Biochemist: The site on this RNA polymerase from an unclassified Streptomyces, possibly a single domain of the protein, mixes greasy helical surfaces with acidic and basic side chains. How does a minibinder cover the grease while accommodating the charges?

The target sequence is: MTDDCAGQDYGPVAASDVLPFPLEFEALYLKNHGDYRRFAIAVLNDEAAADDAVHRAFIEILRHWPALLGDSNVHQHTWAILRRTVISERLTSYRGNLAELTEDSDVARALCALPSRQFDVMVLRFLCDCCADDIAWYLGITVSTVDYHIRKAKERLAQAMPARIRRSK

The starting binder is: NRRRRRLKIFRRLLRKILRFLRSNPGMSPKERRKIILEAANYIFEIFPNDADNDDDDDDEVFRVILILLFAL

Structural biologist: It presents its second and third helices to the site. Every structure and binding verdict here comes from computation, not experiment. The binder has 72 residues, so higher numbers belong to the target. Each candidate is compared with the reference, the best design so far.

Biochemist: What happens with aspartate in place of Asn41?

Structural biologist: Asn41, in the second helix, hydrogen-bonds to the target's Ser105. The candidate is a better predicted binder and becomes the reference. Aspartate keeps that bond and adds hydrogen bonds to the backbone of Asp106 and Val107. A carboxylate suits exposed backbone NH groups, which probably outweighs repulsion from Asp106.

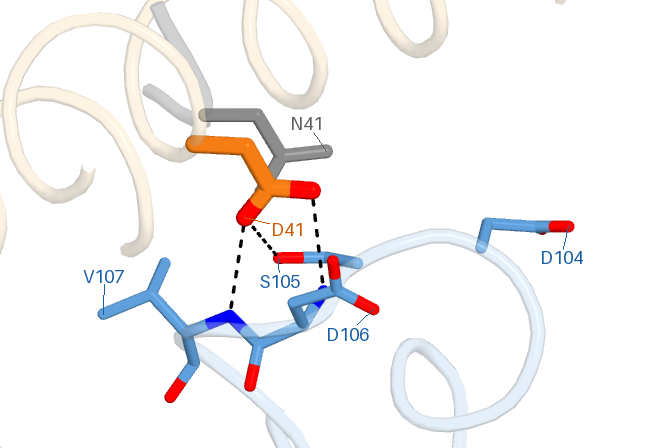
Aspartate in place of Asn41 near Ser105, Asp106 and Val107, with the old side chain gray, the new one orange and target residues blue. In every panel, a dashed line is a polar contact in that particular model; a bond that most other predictions lack is treated as absent in the text.

Biochemist: And phenylalanine in place of Pro48?

Structural biologist: Pro48, further along that helix, only grazes Arg164. Predicted binding is essentially unchanged, so the reference stays. The ring rests on Ala158, apparently too little extra packing to matter.

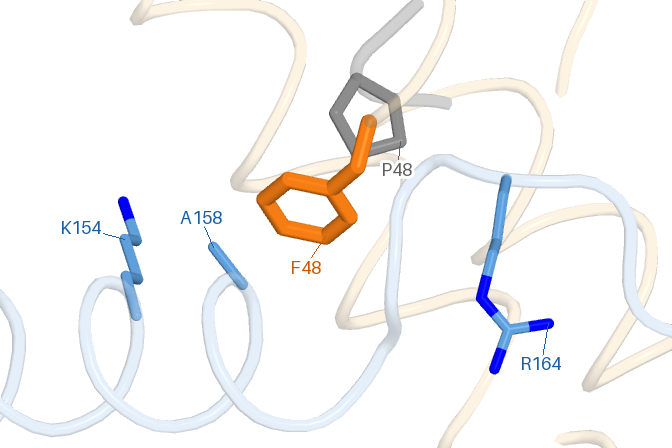
Phenylalanine in place of Pro48, with Lys154, Ala158 and Arg164.

Biochemist: What about lysine in place of Arg6, with histidine in place of Phe44?

Structural biologist: Arg6, in the first helix, has no consistent target contact, while Phe44, in the second, lies against Val107, Leu157 and Met161. The pair brings a large predicted loss and is dropped. No reliable complex emerges. I suspect the polar histidine suits that greasy patch badly, though the replacements aren't separated.

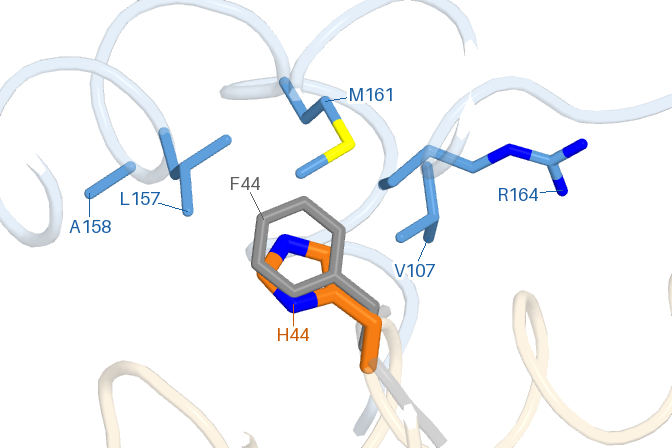
Histidine in place of Phe44, with Val107, Leu157 and Met161.

Biochemist: Suppose we have tryptophan in place of Pro48 and tyrosine in place of Phe62?

Structural biologist: Pro48 still just brushes Arg164. Phe62, in the third helix, sits among Met122, Phe126, Lys154 and Leu157. This candidate performs about equally in silico, and the reference stands. Tryptophan reaches Ala158, as phenylalanine does, and tyrosine keeps the old ring's partners, suggesting room for a hydroxyl.

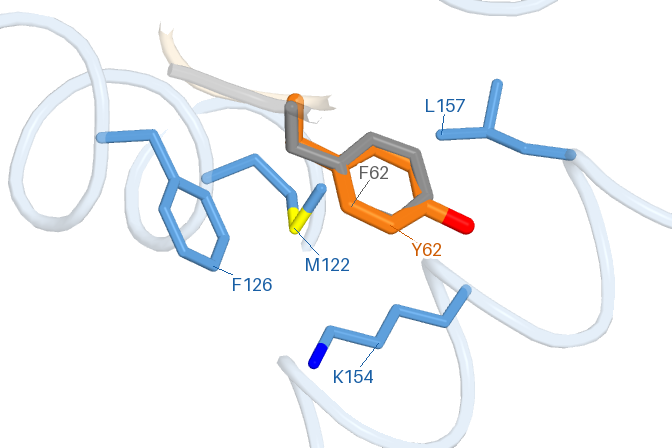
Tyrosine in place of Phe62, with Met122, Phe126, Lys154 and Leu157.

Biochemist: How about serine in place of Leu37 and leucine in place of Pro48?

Structural biologist: Leu37, in the second helix, touches Leu101, Asp104 and Ser105, and Pro48 has only its glancing contact with Arg164. The predicted gain is large, and both replacements enter the reference. Ser37 stays against Asp104 and Ser105, while Leu48 meets Ala158 and Met161. The binder's Leu69 also gains Leu101 and Ala108, and Arg33 gains Glu100. A small polar residue may fit the loop better, and leucine may improve both packing and helix formation, but neither can be credited alone.

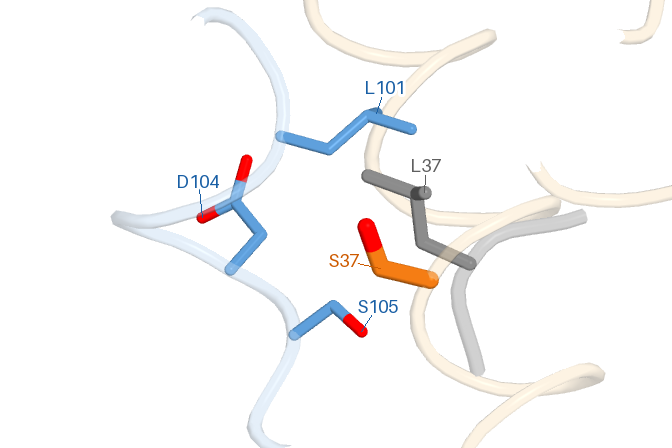
Serine in place of Leu37, with Leu101, Asp104 and Ser105.

Biochemist: Take alanine in place of Phe62 and phenylalanine in place of Arg63.

Structural biologist: Phe62 occupies the pocket between Met122, Phe126, Lys154 and Leu157. Arg63 lies on Phe126, near Arg125, and forms a salt bridge with Asp129. This is expected to be a much weaker binder, so it is set aside. Its placement on the target is uncertain. Emptying the pocket, losing the salt bridge, or both could be responsible.

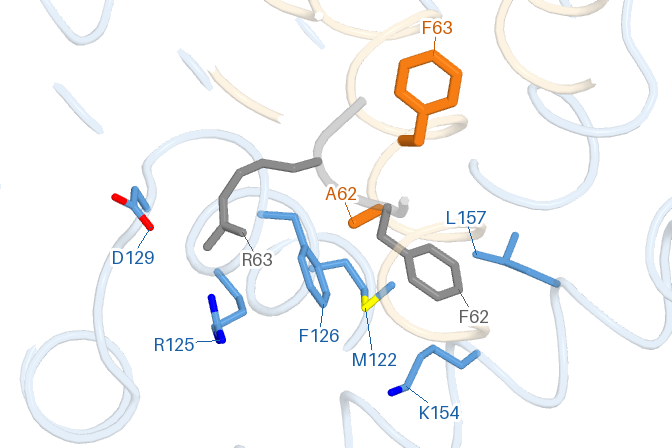
Alanine in place of Phe62 and phenylalanine in place of Arg63, with Met122, Phe126 and Asp129.

Biochemist: What of lysine in place of Pro29 and isoleucine in place of Arg33?

Structural biologist: Both sit early in the second helix, where Pro29 has no lasting target contact and Arg33 leans on Glu100 and Leu101. The candidate outperforms the reference in silico and takes over. Lys29 forms a salt bridge with Glu100, and Ile33 packs against Leu101 and Asp104. The binder's Ile36 now reaches Leu101, and Leu72 reaches Glu100. Plausibly the pair divides the work, with charge facing the acid and hydrocarbon facing the leucine.

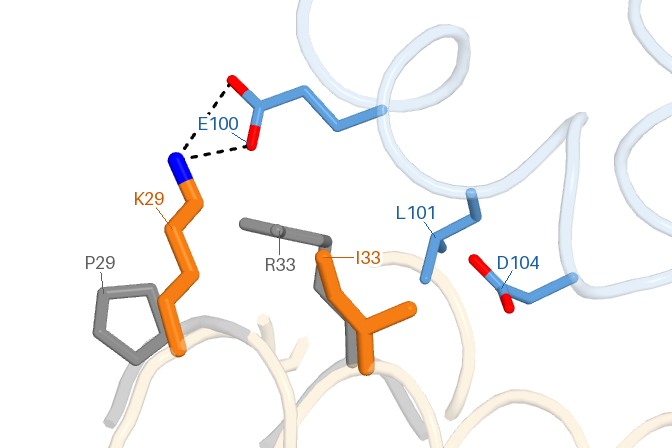
Isoleucine in place of Arg33 and lysine in place of Pro29, with Glu100, Leu101 and Asp104.

Biochemist: And isoleucine in place of Phe62, with glutamate in place of Ile65?

Structural biologist: Phe62 holds its pocket by Met122 and Phe126, and Ile65, a helical turn along, touches Val107. Together they are predicted to weaken binding sharply, and neither is kept. There is no trustworthy docked structure to inspect. Burying a charge against Val107 could be costly, although this candidate alone cannot clear the isoleucine.

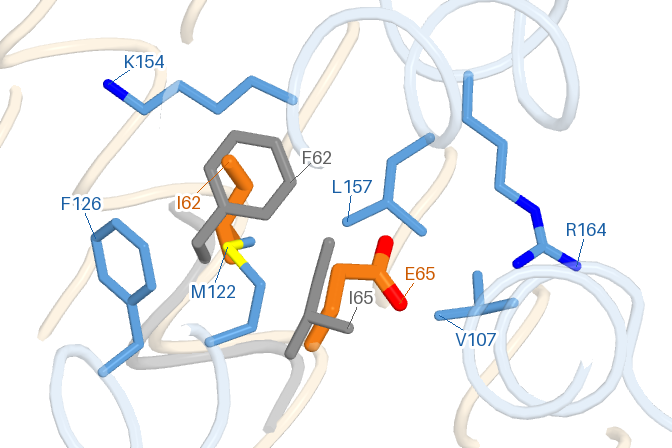
Isoleucine in place of Phe62 and glutamate in place of Ile65, with Val107, Met122 and Phe126.

Biochemist: What does methionine in place of Phe44 do?

Structural biologist: Phe44 covers Val107, Leu157 and Met161. The prediction hardly moves, so phenylalanine stays. Methionine retains Leu157 and Met161; elsewhere, the binder's Glu45 gains Ile165 and Leu66 loses Leu111. The patch seems to need hydrophobic bulk, but not necessarily a ring.

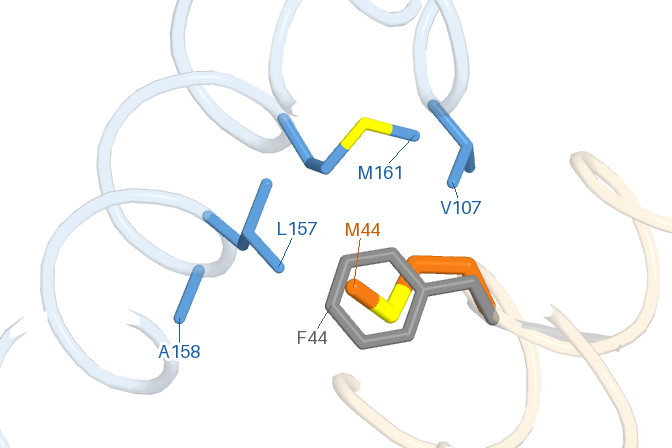
Methionine in place of Phe44, with Val107, Leu157 and Met161.

Biochemist: And methionine in place of Phe44 together with valine in place of Ile65?

Structural biologist: Both original residues touch Val107, with Phe44 also on Leu157 and Met161. The result is a comparable predicted binder, leaving the reference as it is. Met44 contacts Val107 and Met161, and Val65 still reaches Val107, so the nonpolar cover appears sufficient.

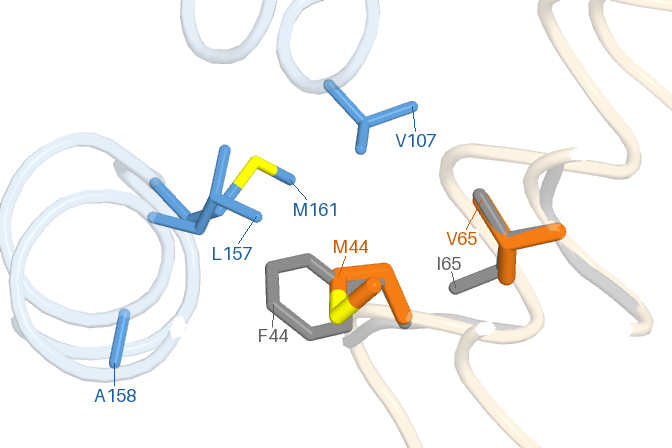
Methionine in place of Phe44 and valine in place of Ile65, with Val107 and Met161.

Biochemist: What about glutamate in place of Ile33?

Structural biologist: Ile33 rests against Leu101 and Asp104. Glutamate makes a poorer predicted binder and isn't adopted. It still touches Leu101 but brings negative charge close to Glu100. The binder's Ile36 and Leu72 both lose Leu101, and Leu72 loses Glu100 too. Repulsion probably loosens this end of the interface.

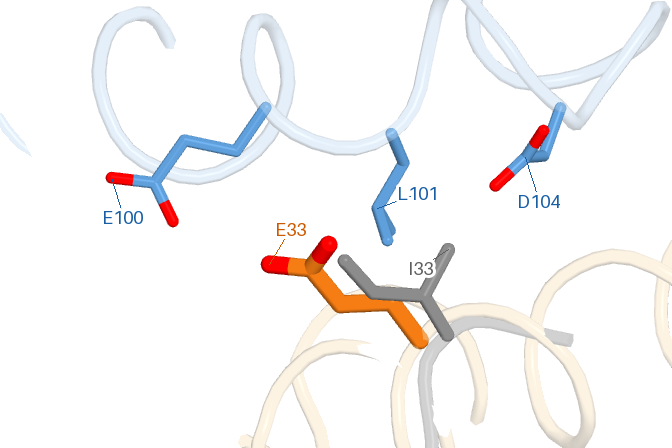
Glutamate in place of Ile33, with Glu100, Leu101 and Asp104.

Biochemist: Consider leucine in place of Ile36 and leucine in place of Phe70.

Structural biologist: Ile36 touches Leu101, while Phe70, late in the third helix, nestles among Tyr94, Asn97, Leu98 and Leu127. This candidate underperforms in silico, so the reference holds. Leu36 has no stable target contact, whereas Leu70 keeps the ring's partners. Nearby packing shifts, with Ile65 leaving Val107 and Leu66 trading Phe126 for Leu127. Either the lost grip on Leu101 or the smaller residue at 70 might explain it.

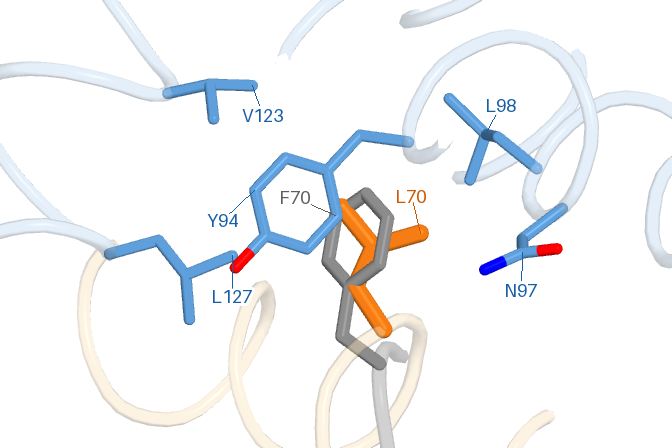
Leucine in place of Phe70, with Tyr94, Asn97, Leu98 and Leu127.

Biochemist: And valine in place of Ile65 by itself?

Structural biologist: Ile65 contacts only Val107. No appreciable change is predicted, and isoleucine remains. Valine preserves the contact, though Leu66 slips off Phe126. The extra carbon seems dispensable.

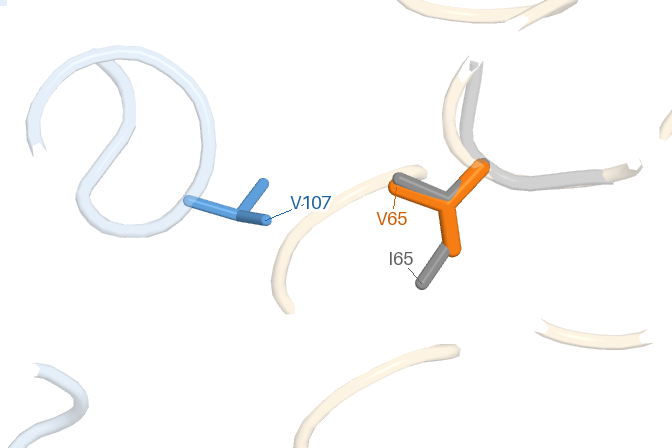
Valine in place of Ile65, with Val107.

Biochemist: How about tryptophan in place of Phe44 and alanine in place of Leu48?

Structural biologist: Phe44 lies on Val107, Leu157 and Met161, and Leu48 on Ala158 and Met161. In silico it is roughly a tie, and the reference continues. Trp44 spans Leu157, Ala158 and Met161, Ala48 touches Ile165, and the binder's Asp59 loses its salt bridge with Arg125. The larger ring may cover the ground that leucine vacates.

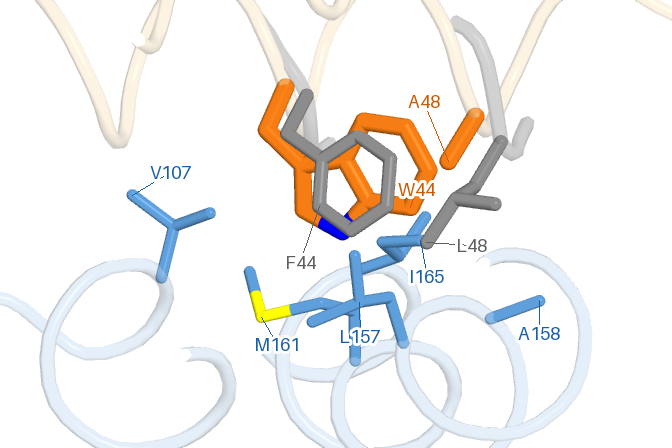
Tryptophan in place of Phe44 and alanine in place of Leu48, with Leu157, Ala158, Met161 and Ile165.

Biochemist: What happens with tyrosine in place of Glu45?

Structural biologist: Glu45, in the second helix, pairs with Arg164 but sits near the like-charged Asp106. Binding is expected to be similar, so glutamate stays. Tyrosine packs against Ile165 and hydrogen-bonds to Ser168, perhaps an even trade for those mixed electrostatics.

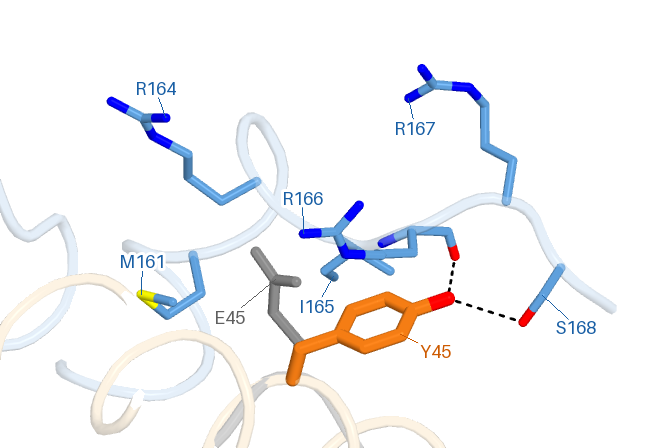
Tyrosine in place of Glu45, with Arg164, Ile165 and Ser168.

Biochemist: And isoleucine in place of Phe62 alone?

Structural biologist: Phe62 contacts Met122, Phe126, Lys154 and Leu157. The candidate is predicted to bind about as well and doesn't displace the reference. Isoleucine keeps all but Leu157, and Arg63 gains a hydrogen bond to the backbone of Phe126. That points to glutamate at 65 as the likely cause of the large predicted loss when the two are combined.

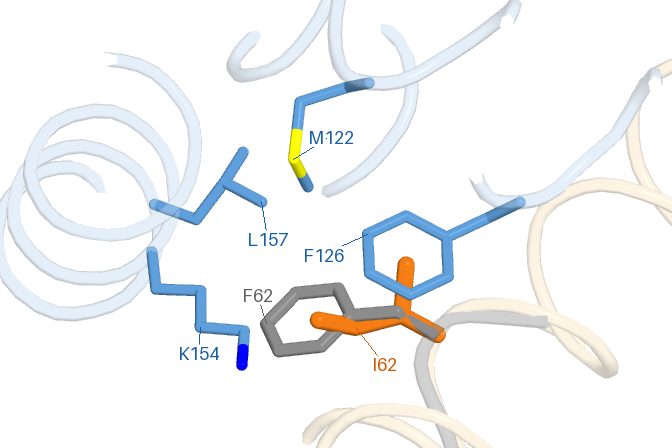
Isoleucine in place of Phe62, with Met122, Phe126, Lys154 and Leu157.

Biochemist: What about isoleucine in place of Asp59 and tyrosine in place of Phe70?

Structural biologist: Asp59, in the third helix, forms salt bridges with Arg125 and Lys154 and touches Phe126. Phe70 meets Tyr94, Asn97, Leu98 and Leu127. The outcome is a predicted loss, and the pair is discarded. Ile59 keeps only Phe126, while Tyr70 loses Leu98 and Leu127. Missing charge pairs and poorer packing of the more polar ring are both plausible causes.

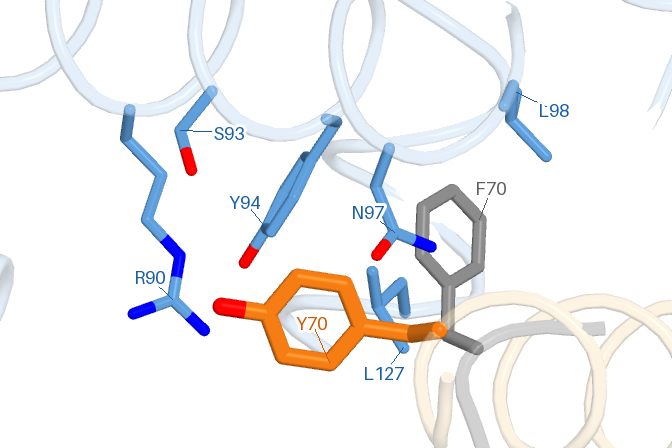
Tyrosine in place of Phe70, with Tyr94, Asn97, Leu98 and Leu127.

Biochemist: Which design comes out best overall?

Structural biologist: The one carrying Lys29, Ile33, Ser37, Asp41 and Leu48. It is a far better predicted binder than the start, with a confidently modelled interface.

Its sequence is: NRRRRRLKIFRRLLRKILRFLRSNPGMSKKERIKIISEAADYIFEIFLNDADNDDDDDDEVFRVILILLFAL

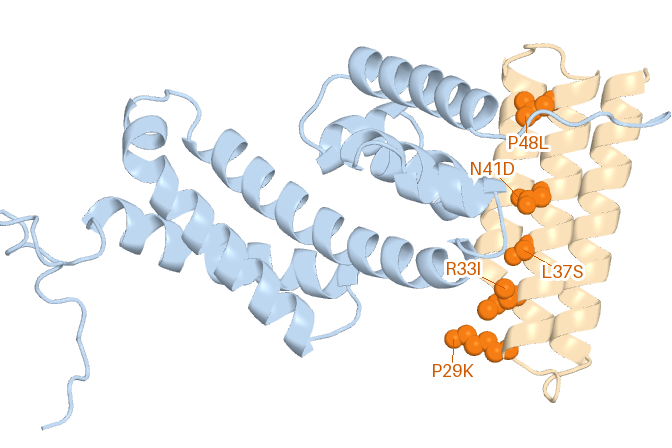
The final complex, with the target pale blue, the binder pale orange and side chains that differ from the start as orange spheres.

Biochemist: So what does this target want from a binder?

Structural biologist: The predictions favor a hydrophobic center with well-placed polar edges. Binder positions 44, 62 and 65 suit nonpolar side chains with some freedom of shape: phenylalanine or methionine at 44, phenylalanine or isoleucine at 62, and isoleucine or valine at 65. Leu48, Leu66, Leu69 and Phe70 extend that surface, while Ile33 and Ile36 cover the target's Leu101.

At the edges, the clearest preference is aspartate at 41, accepting hydrogen bonds from the target's backbone. The favored design also has a small serine at 37, Lys29 facing Glu100, Asp59 facing Arg125 and Lys154, and Arg63 facing Asp129, though none of these is varied alone.

The predictions argue against glutamate at 33, beside Glu100, and probably against burying it at 65. On the less certain evidence of paired replacements, they also discourage histidine at 44, alanine at 62, and giving up Ile36, Asp59, Arg63 or Phe70.